# Binding a patch of aromatic and polar residues on ribosome-recycling factor

A surface that mixes aromatic rings with charged and polar groups asks two things of a binder. The rings need close nonpolar packing, while polar groups that lose their water need new hydrogen-bond partners. This site on bacterial ribosome-recycling factor posed both problems, with two tyrosines and a tryptophan lying among lysine, aspartate, glutamine and threonine side chains.

The binder was a helical miniprotein of 66 residues. Every structure and every effect on binding described here came from computation, and none was measured.

Target sequence: MVVDKKAILKDMRESMKKAVEHFKAEMTGIRAGRAHPALVENIKVDYYGAQTPIKQMGTISIPEPRQILISLWDKTAIKAVEKAIQASQLGVMPQVDGENIRITLPELTKERRVELSRLVKKYAEEARVAIRNIRRDVLDELKKQEKDSEISEDELRRLQDEIQEITNEYIEMVNKALEEKEKEILEG

Starting binder sequence: MSKEELKEKGFRLLGGASSKYEENPEKKRIVKRYMKRFADRADSLNEEELERLYEETKRELEEELR

Predicted structure:
Amino acid sequence: MVVDKKAILKDMRESMKKAVEHFKAEMTGIRAGRAHPALVENIKVDYYGAQTPIKQMGTISIPEPRQILISLWDKTAIKAVEKAIQASQLGVMPQVDGENIRITLPELTKERRVELSRLVKKYAEEARVAIRNIRRDVLDELKKQEKDSEISEDELRRLQDEIQEITNEYIEMVNKALEEKEKEILEG
Amino acid sequence: MSKEELKEKGFRLLGGASSKYEENPEKKRIVKRYMKRFADRADSLNEEELERLYEETKRELEEELR
Repeated sequence: MVVDKKAILKDMRESMKKAVEHFKAEMTGIRAGRAHPALVENIKVDYYGAQTPIKQMGTISIPEPRQILISLWDKTAIKAVEKAIQASQLGVMPQVDGENIRITLPELTKERRVELSRLVKKYAEEARVAIRNIRRDVLDELKKQEKDSEISEDELRRLQDEIQEITNEYIEMVNKALEEKEKEILEG
Repeated sequence: MSKEELKEKGFRLLGGASSKYEENPEKKRIVKRYMKRFADRADSLNEEELERLYEETKRELEEELR
């Protein structure tokens, strides 16, 4: 078989990109501190068959530093919005009062900050493992092709170097996102 | 008016009607039909098309809920 290294590297990059995006999505659900509309405004709700962000379903206000108030135009959607908030990584139980949904963010203790830091480090490690597994799978295939004389030993060596560079790029994206999230947790 | 603002206006109009007629099965069915139509199309329409859909929805909804 003819090796199409452009396609192999492109597919590898896409798989690694998805691992980074998954990690970043997990980080979005972990909040530490003050209320802000951004914590909830883009949470998607199944609303008449469309994935609709909360900001399109009502008004979001911050009446107190750790409180988010969502006032829905459609009170029949209250349960759907409540469930979407509970399913998010915000980690709070919303309180319902008519067409209003109230979210009170807990003040973070030092112990809770340590727990969140440990959790985000765990997610980062899982993402890095996924990226390294993708690298391993691609290298195993290329080593088989070199053994079968479909590529040369020199080509394999060059591809290994290039693959390692790409892997390092995506690992660094995870590390940078982790660092930013850890700062948020410590300063929140 | 931006597309985002038009979407918000439409959901506000229809959401308000949904709440108002929650206890009226016939009118609630009507509102649900218009909400479904609006929600299905809103993301695929440009600003001009969405504005027309909003105005048509407003007019038709007012007449059917009379």

In the starting model, the binder's first helix supplied most of the interface. Its E4, K7 and E8 met target Q56, with E4 also forming a salt bridge to K55. Binder F11 lay against target Y47, T52 and Q56, and binder E8 and R12 against W73. Farther along, binder S18, S19 and the loop residue E22 engaged the target stretch from W73 to T76. From the second helix, K32 and M35 reached the target's tyrosines.

Each step made one mutation in the parent, meaning the best design up to that point.

## 1. G16E

Binder G16, in the first helix, only grazed target W73. Replacing it with glutamate was predicted to improve binding, and the mutant became the parent.

E16 made no more than glancing contact with W73 either, so the contacts did not explain the gain. One possibility lies in the binder's own fold. Glycine's flexible backbone is costly to order into a helix, and glutamate may have steadied the helix that carried so much of the interface.

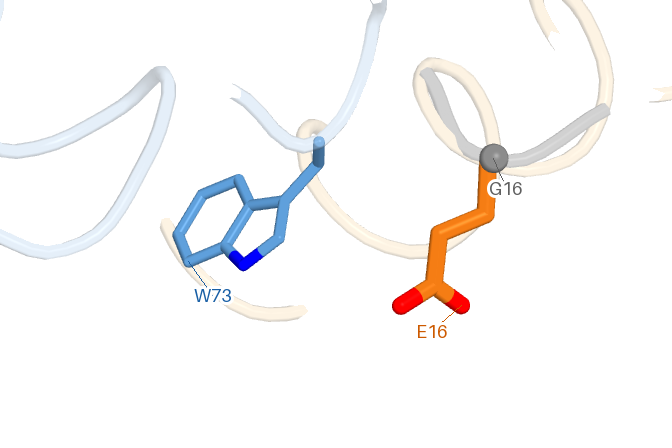
G16E beside target W73, with the old side chain in gray, the new one in orange and the target residue in blue. Only one of the repeated predictions is pictured each time, with dashes for its possible hydrogen bonds; some don't hold up in repeat predictions, and the text doesn't count them.

## 2. K32D

In the second helix, binder K32 rested against target Y48. The mutation to aspartate shortened the side chain and reversed its charge. Binding was predicted to improve, so K32D was carried forward alongside G16E.

D32 kept the packing against Y48 and added a hydrogen bond to it. Binder K28, about a helical turn away, also gained a hydrogen bond to that tyrosine. A tyrosine hydroxyl can both donate and accept, so a carboxylate and an amine suit it well, and this small network probably contributed to the gain.

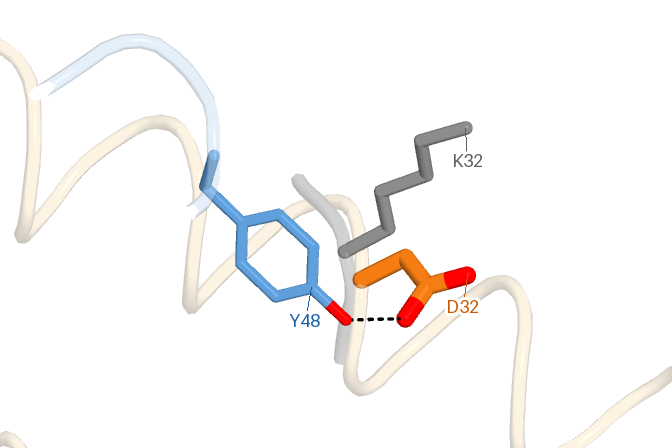
K32D and target Y48.

## 3. E22A

The binder's loop residue E22 formed a salt bridge with target K75 and lay against T76. Trimming it to alanine was predicted to impair binding severely, and the parent was retained.

The mutant could not be placed on the target with confidence, so there were no reliable new contacts to read. Alanine removed both the charge and most of the side chain's reach, and this step alone could not tell which loss mattered.

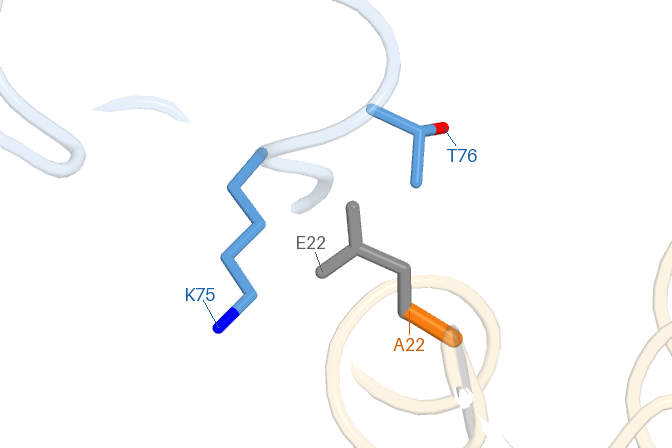
E22A laid onto the parent's pose, with target K75 and T76.

## 4. E8S

Serine was next substituted for binder E8, a first-helix residue that made a backbone hydrogen bond to target Q56 and leaned on W73. The prediction was a large impairment of binding, and E8 stayed.

No dependable bound arrangement emerged. A backbone hydrogen bond does not in principle require glutamate, which points toward lost side-chain contact with W73. Serine is also less favorable in a helix, and that may have added to the cost.

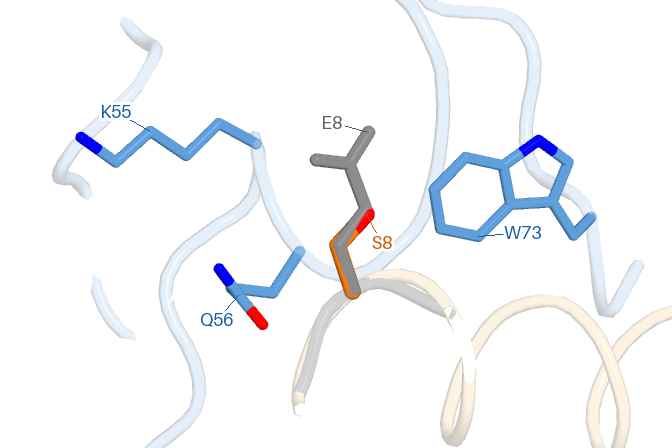
E8S superimposed on the parent's pose, near target K55, Q56 and W73.

## 5. F11L

From the first helix, binder F11 touched target Y47, T52 and Q56. Leucine kept the position hydrophobic but removed the ring. This mutation was predicted to impair binding greatly and was discarded.

The model left the binder's position uncertain. A flat phenyl ring offers a broad face to its neighbors, and the smaller, branched leucine probably could not cover the same patch.

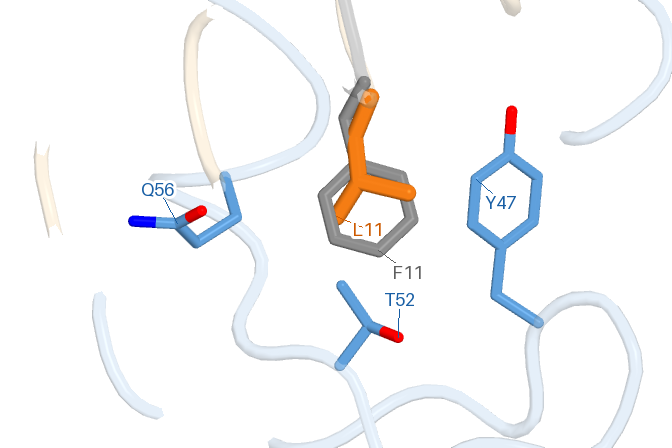
F11L overlaid on the parent's pose, with target Y47, T52 and Q56.

## 6. S19M

Binder S19, in the first helix, hydrogen-bonded to the target backbone at W73 and K75 and also sat against K75. With methionine in its place, binding was predicted to be strongly impaired, so the serine remained.

The complex had no trustworthy geometry. Serine's short side chain can bring a hydroxyl right up to another chain's backbone. Methionine lacks that hydroxyl and needs more room, so it likely gave up the hydrogen bonding while crowding a close approach.

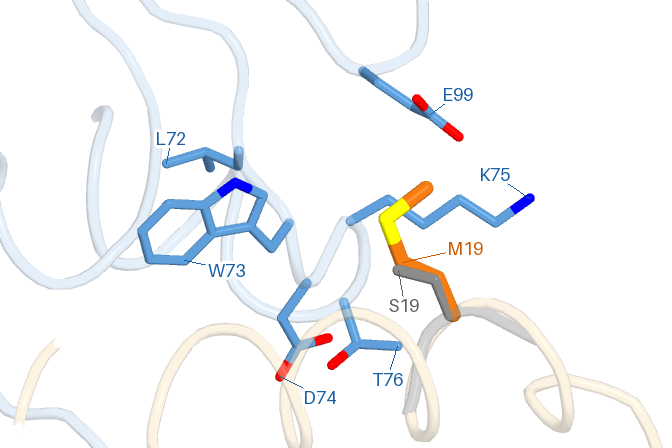
S19M placed in the parent's pose, beside target residues L72 to T76 and E99.

## 7. M35R

Binder M35 extended from the second helix to lie against target Y47 and Y48. Changing it to arginine was predicted to impair binding sharply, and the parent stood.

No binding mode could be assigned with confidence. Methionine is flexible and nonpolar, and its sulfur interacts favorably with aromatic rings. Arginine can also stack on rings, but its bulky, charged tip may have been hard to accommodate here.

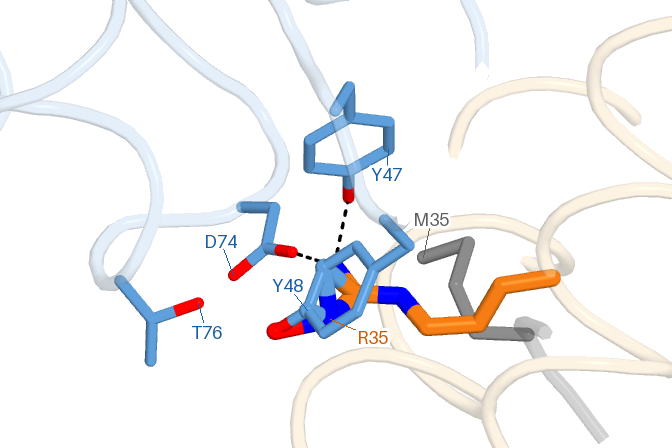
M35R with target Y47, Y48, D74 and T76.

## 8. R12V

This step put valine in place of binder R12, which lay against target W73 from the first helix. A large impairment of binding was predicted, and the mutation was not kept.

The mutant's placement was unreliable. Arginine's long chain and flat guanidinium group can both cover an indole ring, whereas valine was probably too short. Valine also branches at its beta carbon, close to the backbone, which tends to disfavor a helix.

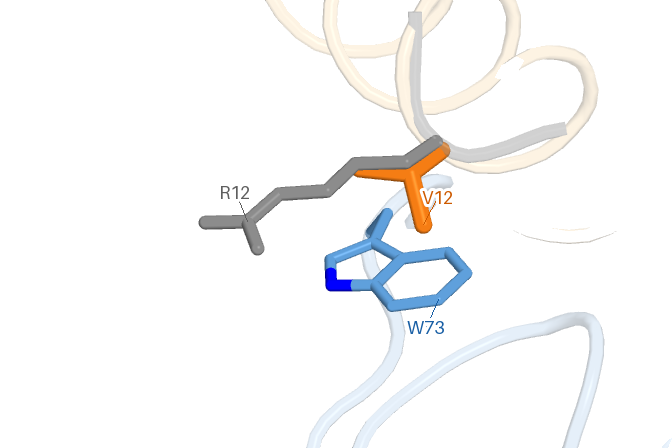
R12V laid onto the parent's pose, next to target W73.

## 9. M35H

Binder M35, still in contact with target Y47 and Y48, was changed to histidine, a compact aromatic residue. The mutation was predicted to impair binding heavily, leaving the parent unchanged.

The calculation gave no convincing complex. Histidine is more polar and less pliable than methionine, so it may have been unable to mold itself to the tyrosines. An aromatic ring alone was apparently not enough.

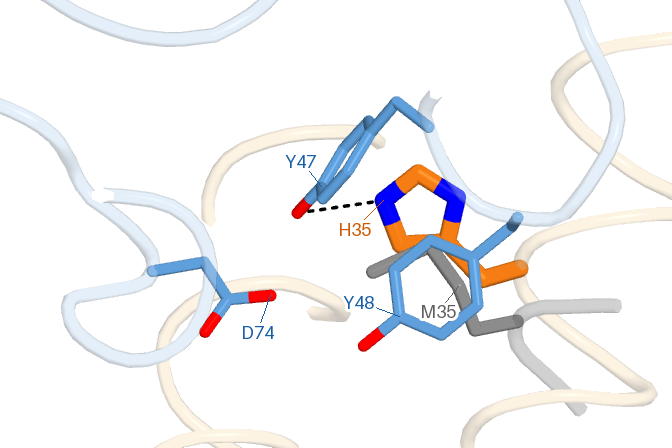
M35H with target Y47, Y48 and D74.

## 10. M35Q

Glutamine, unbranched near the backbone and close to methionine in length, next replaced binder M35 opposite target Y47 and Y48. It too was predicted to impair binding severely, and methionine stayed.

Again the bound position was unresolved. Because glutamine roughly preserved size, this was the most informative comparison at position 35. Arginine, histidine and glutamine differ in shape but are all polar, which suggested that the tyrosines needed a nonpolar partner at this spot.

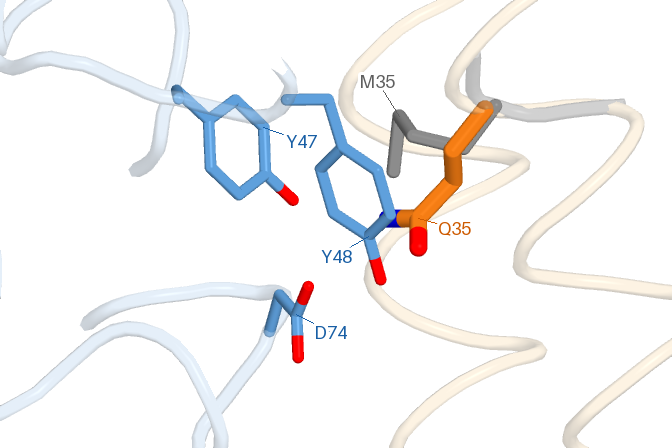
M35Q superimposed on the parent's pose, with target Y47, Y48 and D74.

## 11. F11I

Binder F11, the ring against target Y47, T52 and Q56, was mutated to isoleucine. Predicted binding was greatly impaired, and phenylalanine was retained.

No new contacts could be assigned reliably. Leucine and isoleucine arrange the same atoms differently, and neither could stand in for phenylalanine. The position seemed to need the ring's size or flatness as well as its hydrophobicity.

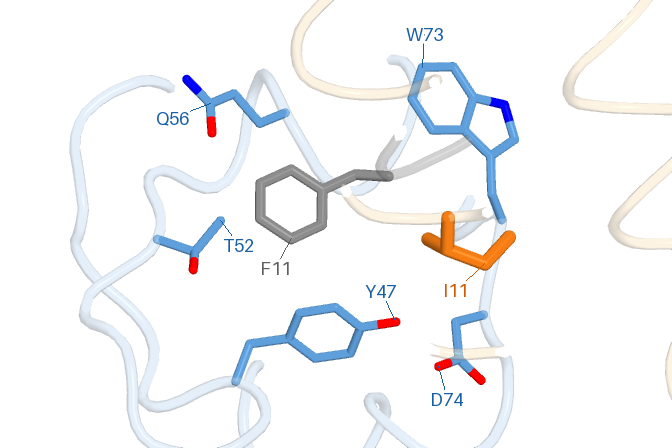
F11I among target Y47, T52, Q56, W73 and D74.

## 12. E8L

Leucine offered a nonpolar, helix-friendly replacement for binder E8, which touched target W73 and made a backbone hydrogen bond to Q56. The change was predicted to impair binding by a wide margin and was dropped.

The model did not settle on a credible pose. Poor helix formation could hardly explain both this result and that of E8S. More likely, glutamate's particular reach, shape or charge mattered beside W73, although the contacts did not show which.

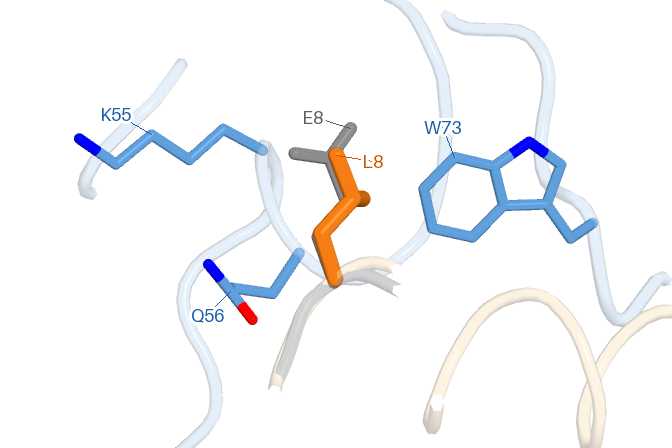
E8L overlaid on the parent's pose, near target K55, Q56 and W73.

## 13. A39W

Binder A39, in the second helix, only brushed target Y47, Y48 and A50. Tryptophan, the largest side chain, was put in its place. Binding was predicted to be severely impaired, so the parent kept its alanine.

The mutant had no well-defined place on the target. Light contact need not mean that there is a cavity to fill, and the indole may have been too large to let the rest of the interface close.

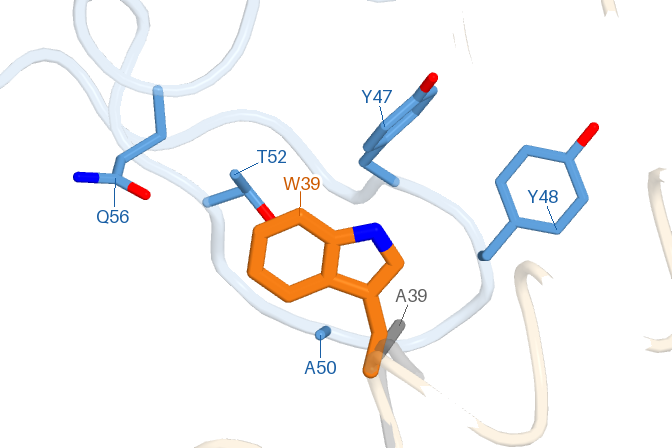
A39W placed in the parent's pose, with target Y47, Y48, A50, T52 and Q56.

## 14. E8A

Binder E8, with its backbone hydrogen bond to target Q56 and its contact with W73, was cut back to alanine. This was predicted to impair binding greatly, and the parent was again retained.

The binder took up a different pose, in which A8 lay against target Y47 and Y48. Those contacts reflected a repositioning of the binder on the target. Together with the serine and leucine results, the shift suggested that glutamate helped hold the first helix in its original alignment.

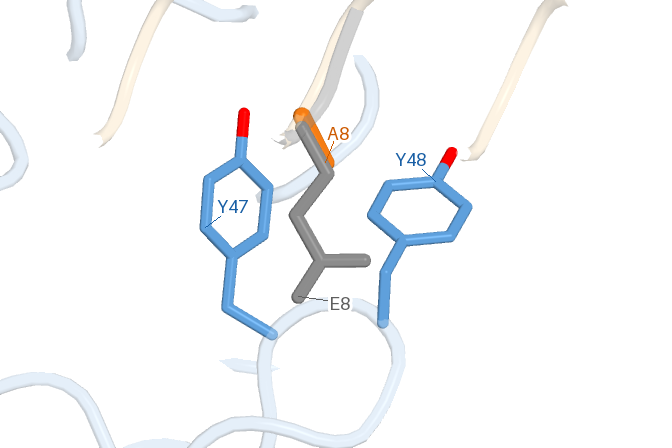
E8A with target Y47 and Y48, the parent binder laid onto the mutant's pose.

## 15. E22K

Lysine reversed the charge of binder E22, the loop residue that paired with target K75 and rested on T76. The mutation was predicted to improve binding and was kept.

K22 lost the salt bridge but still lay against T76. Set beside E22A, this suggested that a side chain long enough to reach T76 mattered more than the negative charge. Exposed salt bridges often contribute little, because water already solvates both partners well. The contacts did not explain why lysine surpassed glutamate.

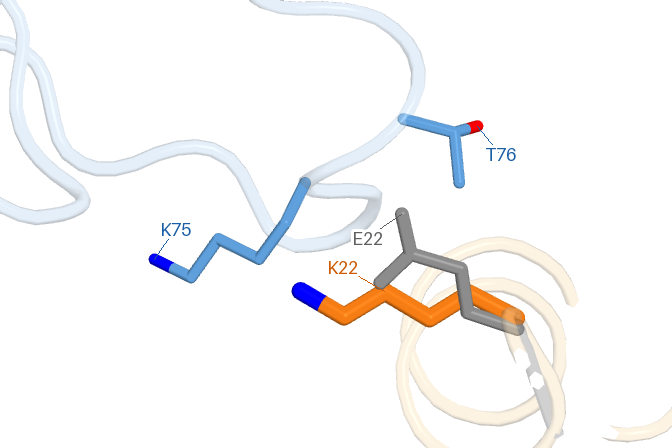
E22K with target K75 and T76.

## The resulting design

The best design combined G16E, K32D and E22K, and was predicted to bind far better than the starting sequence.

Final binder sequence: MSKEELKEKGFRLLGEASSKYKENPEKKRIVDRYMKRFADRADSLNEEELERLYEETKRELEEELR

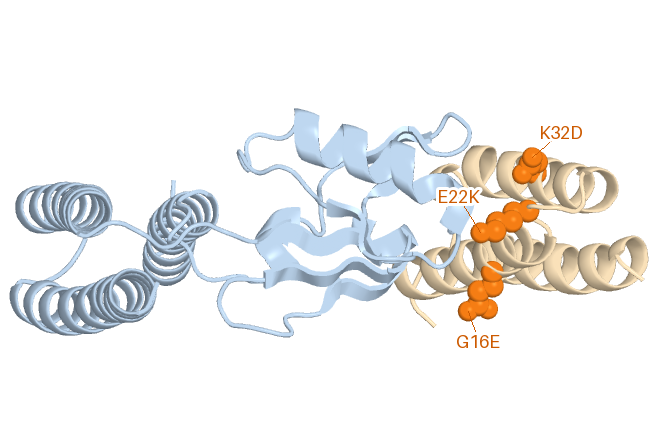
The whole final complex, with the target in pale blue, the binder in pale orange and the side chains that differ from the start as orange spheres.

## What this target wants from a binder

The predictions favored closely matched partners for the target's aromatic residues. On the binder, that meant a phenyl ring at position 11 against target Y47, T52 and Q56, a flexible, nonpolar methionine at 35 against Y47 and Y48, and glutamate at 8 and arginine at 12 against W73.

Around that packing, they favored a small hydroxyl side chain at binder position 19 for the target backbone, and aspartate at 32 working with binder K28 to hydrogen-bond target Y48. Position 22 did best with a long side chain reaching target T76, lysine ahead of glutamate, and position 16 with glutamate over glycine, possibly for helix stability. Binder E4 kept its polar contacts with target K55 and Q56, as did binder S18 with D74 and T76, but neither position was varied.

The predictions disfavored smaller aliphatic residues at binder position 11, polar residues at 35, and serine, alanine or leucine at 8. They also went against shortening the side chains at 12 or 22 and against adding bulk at 19 or 39.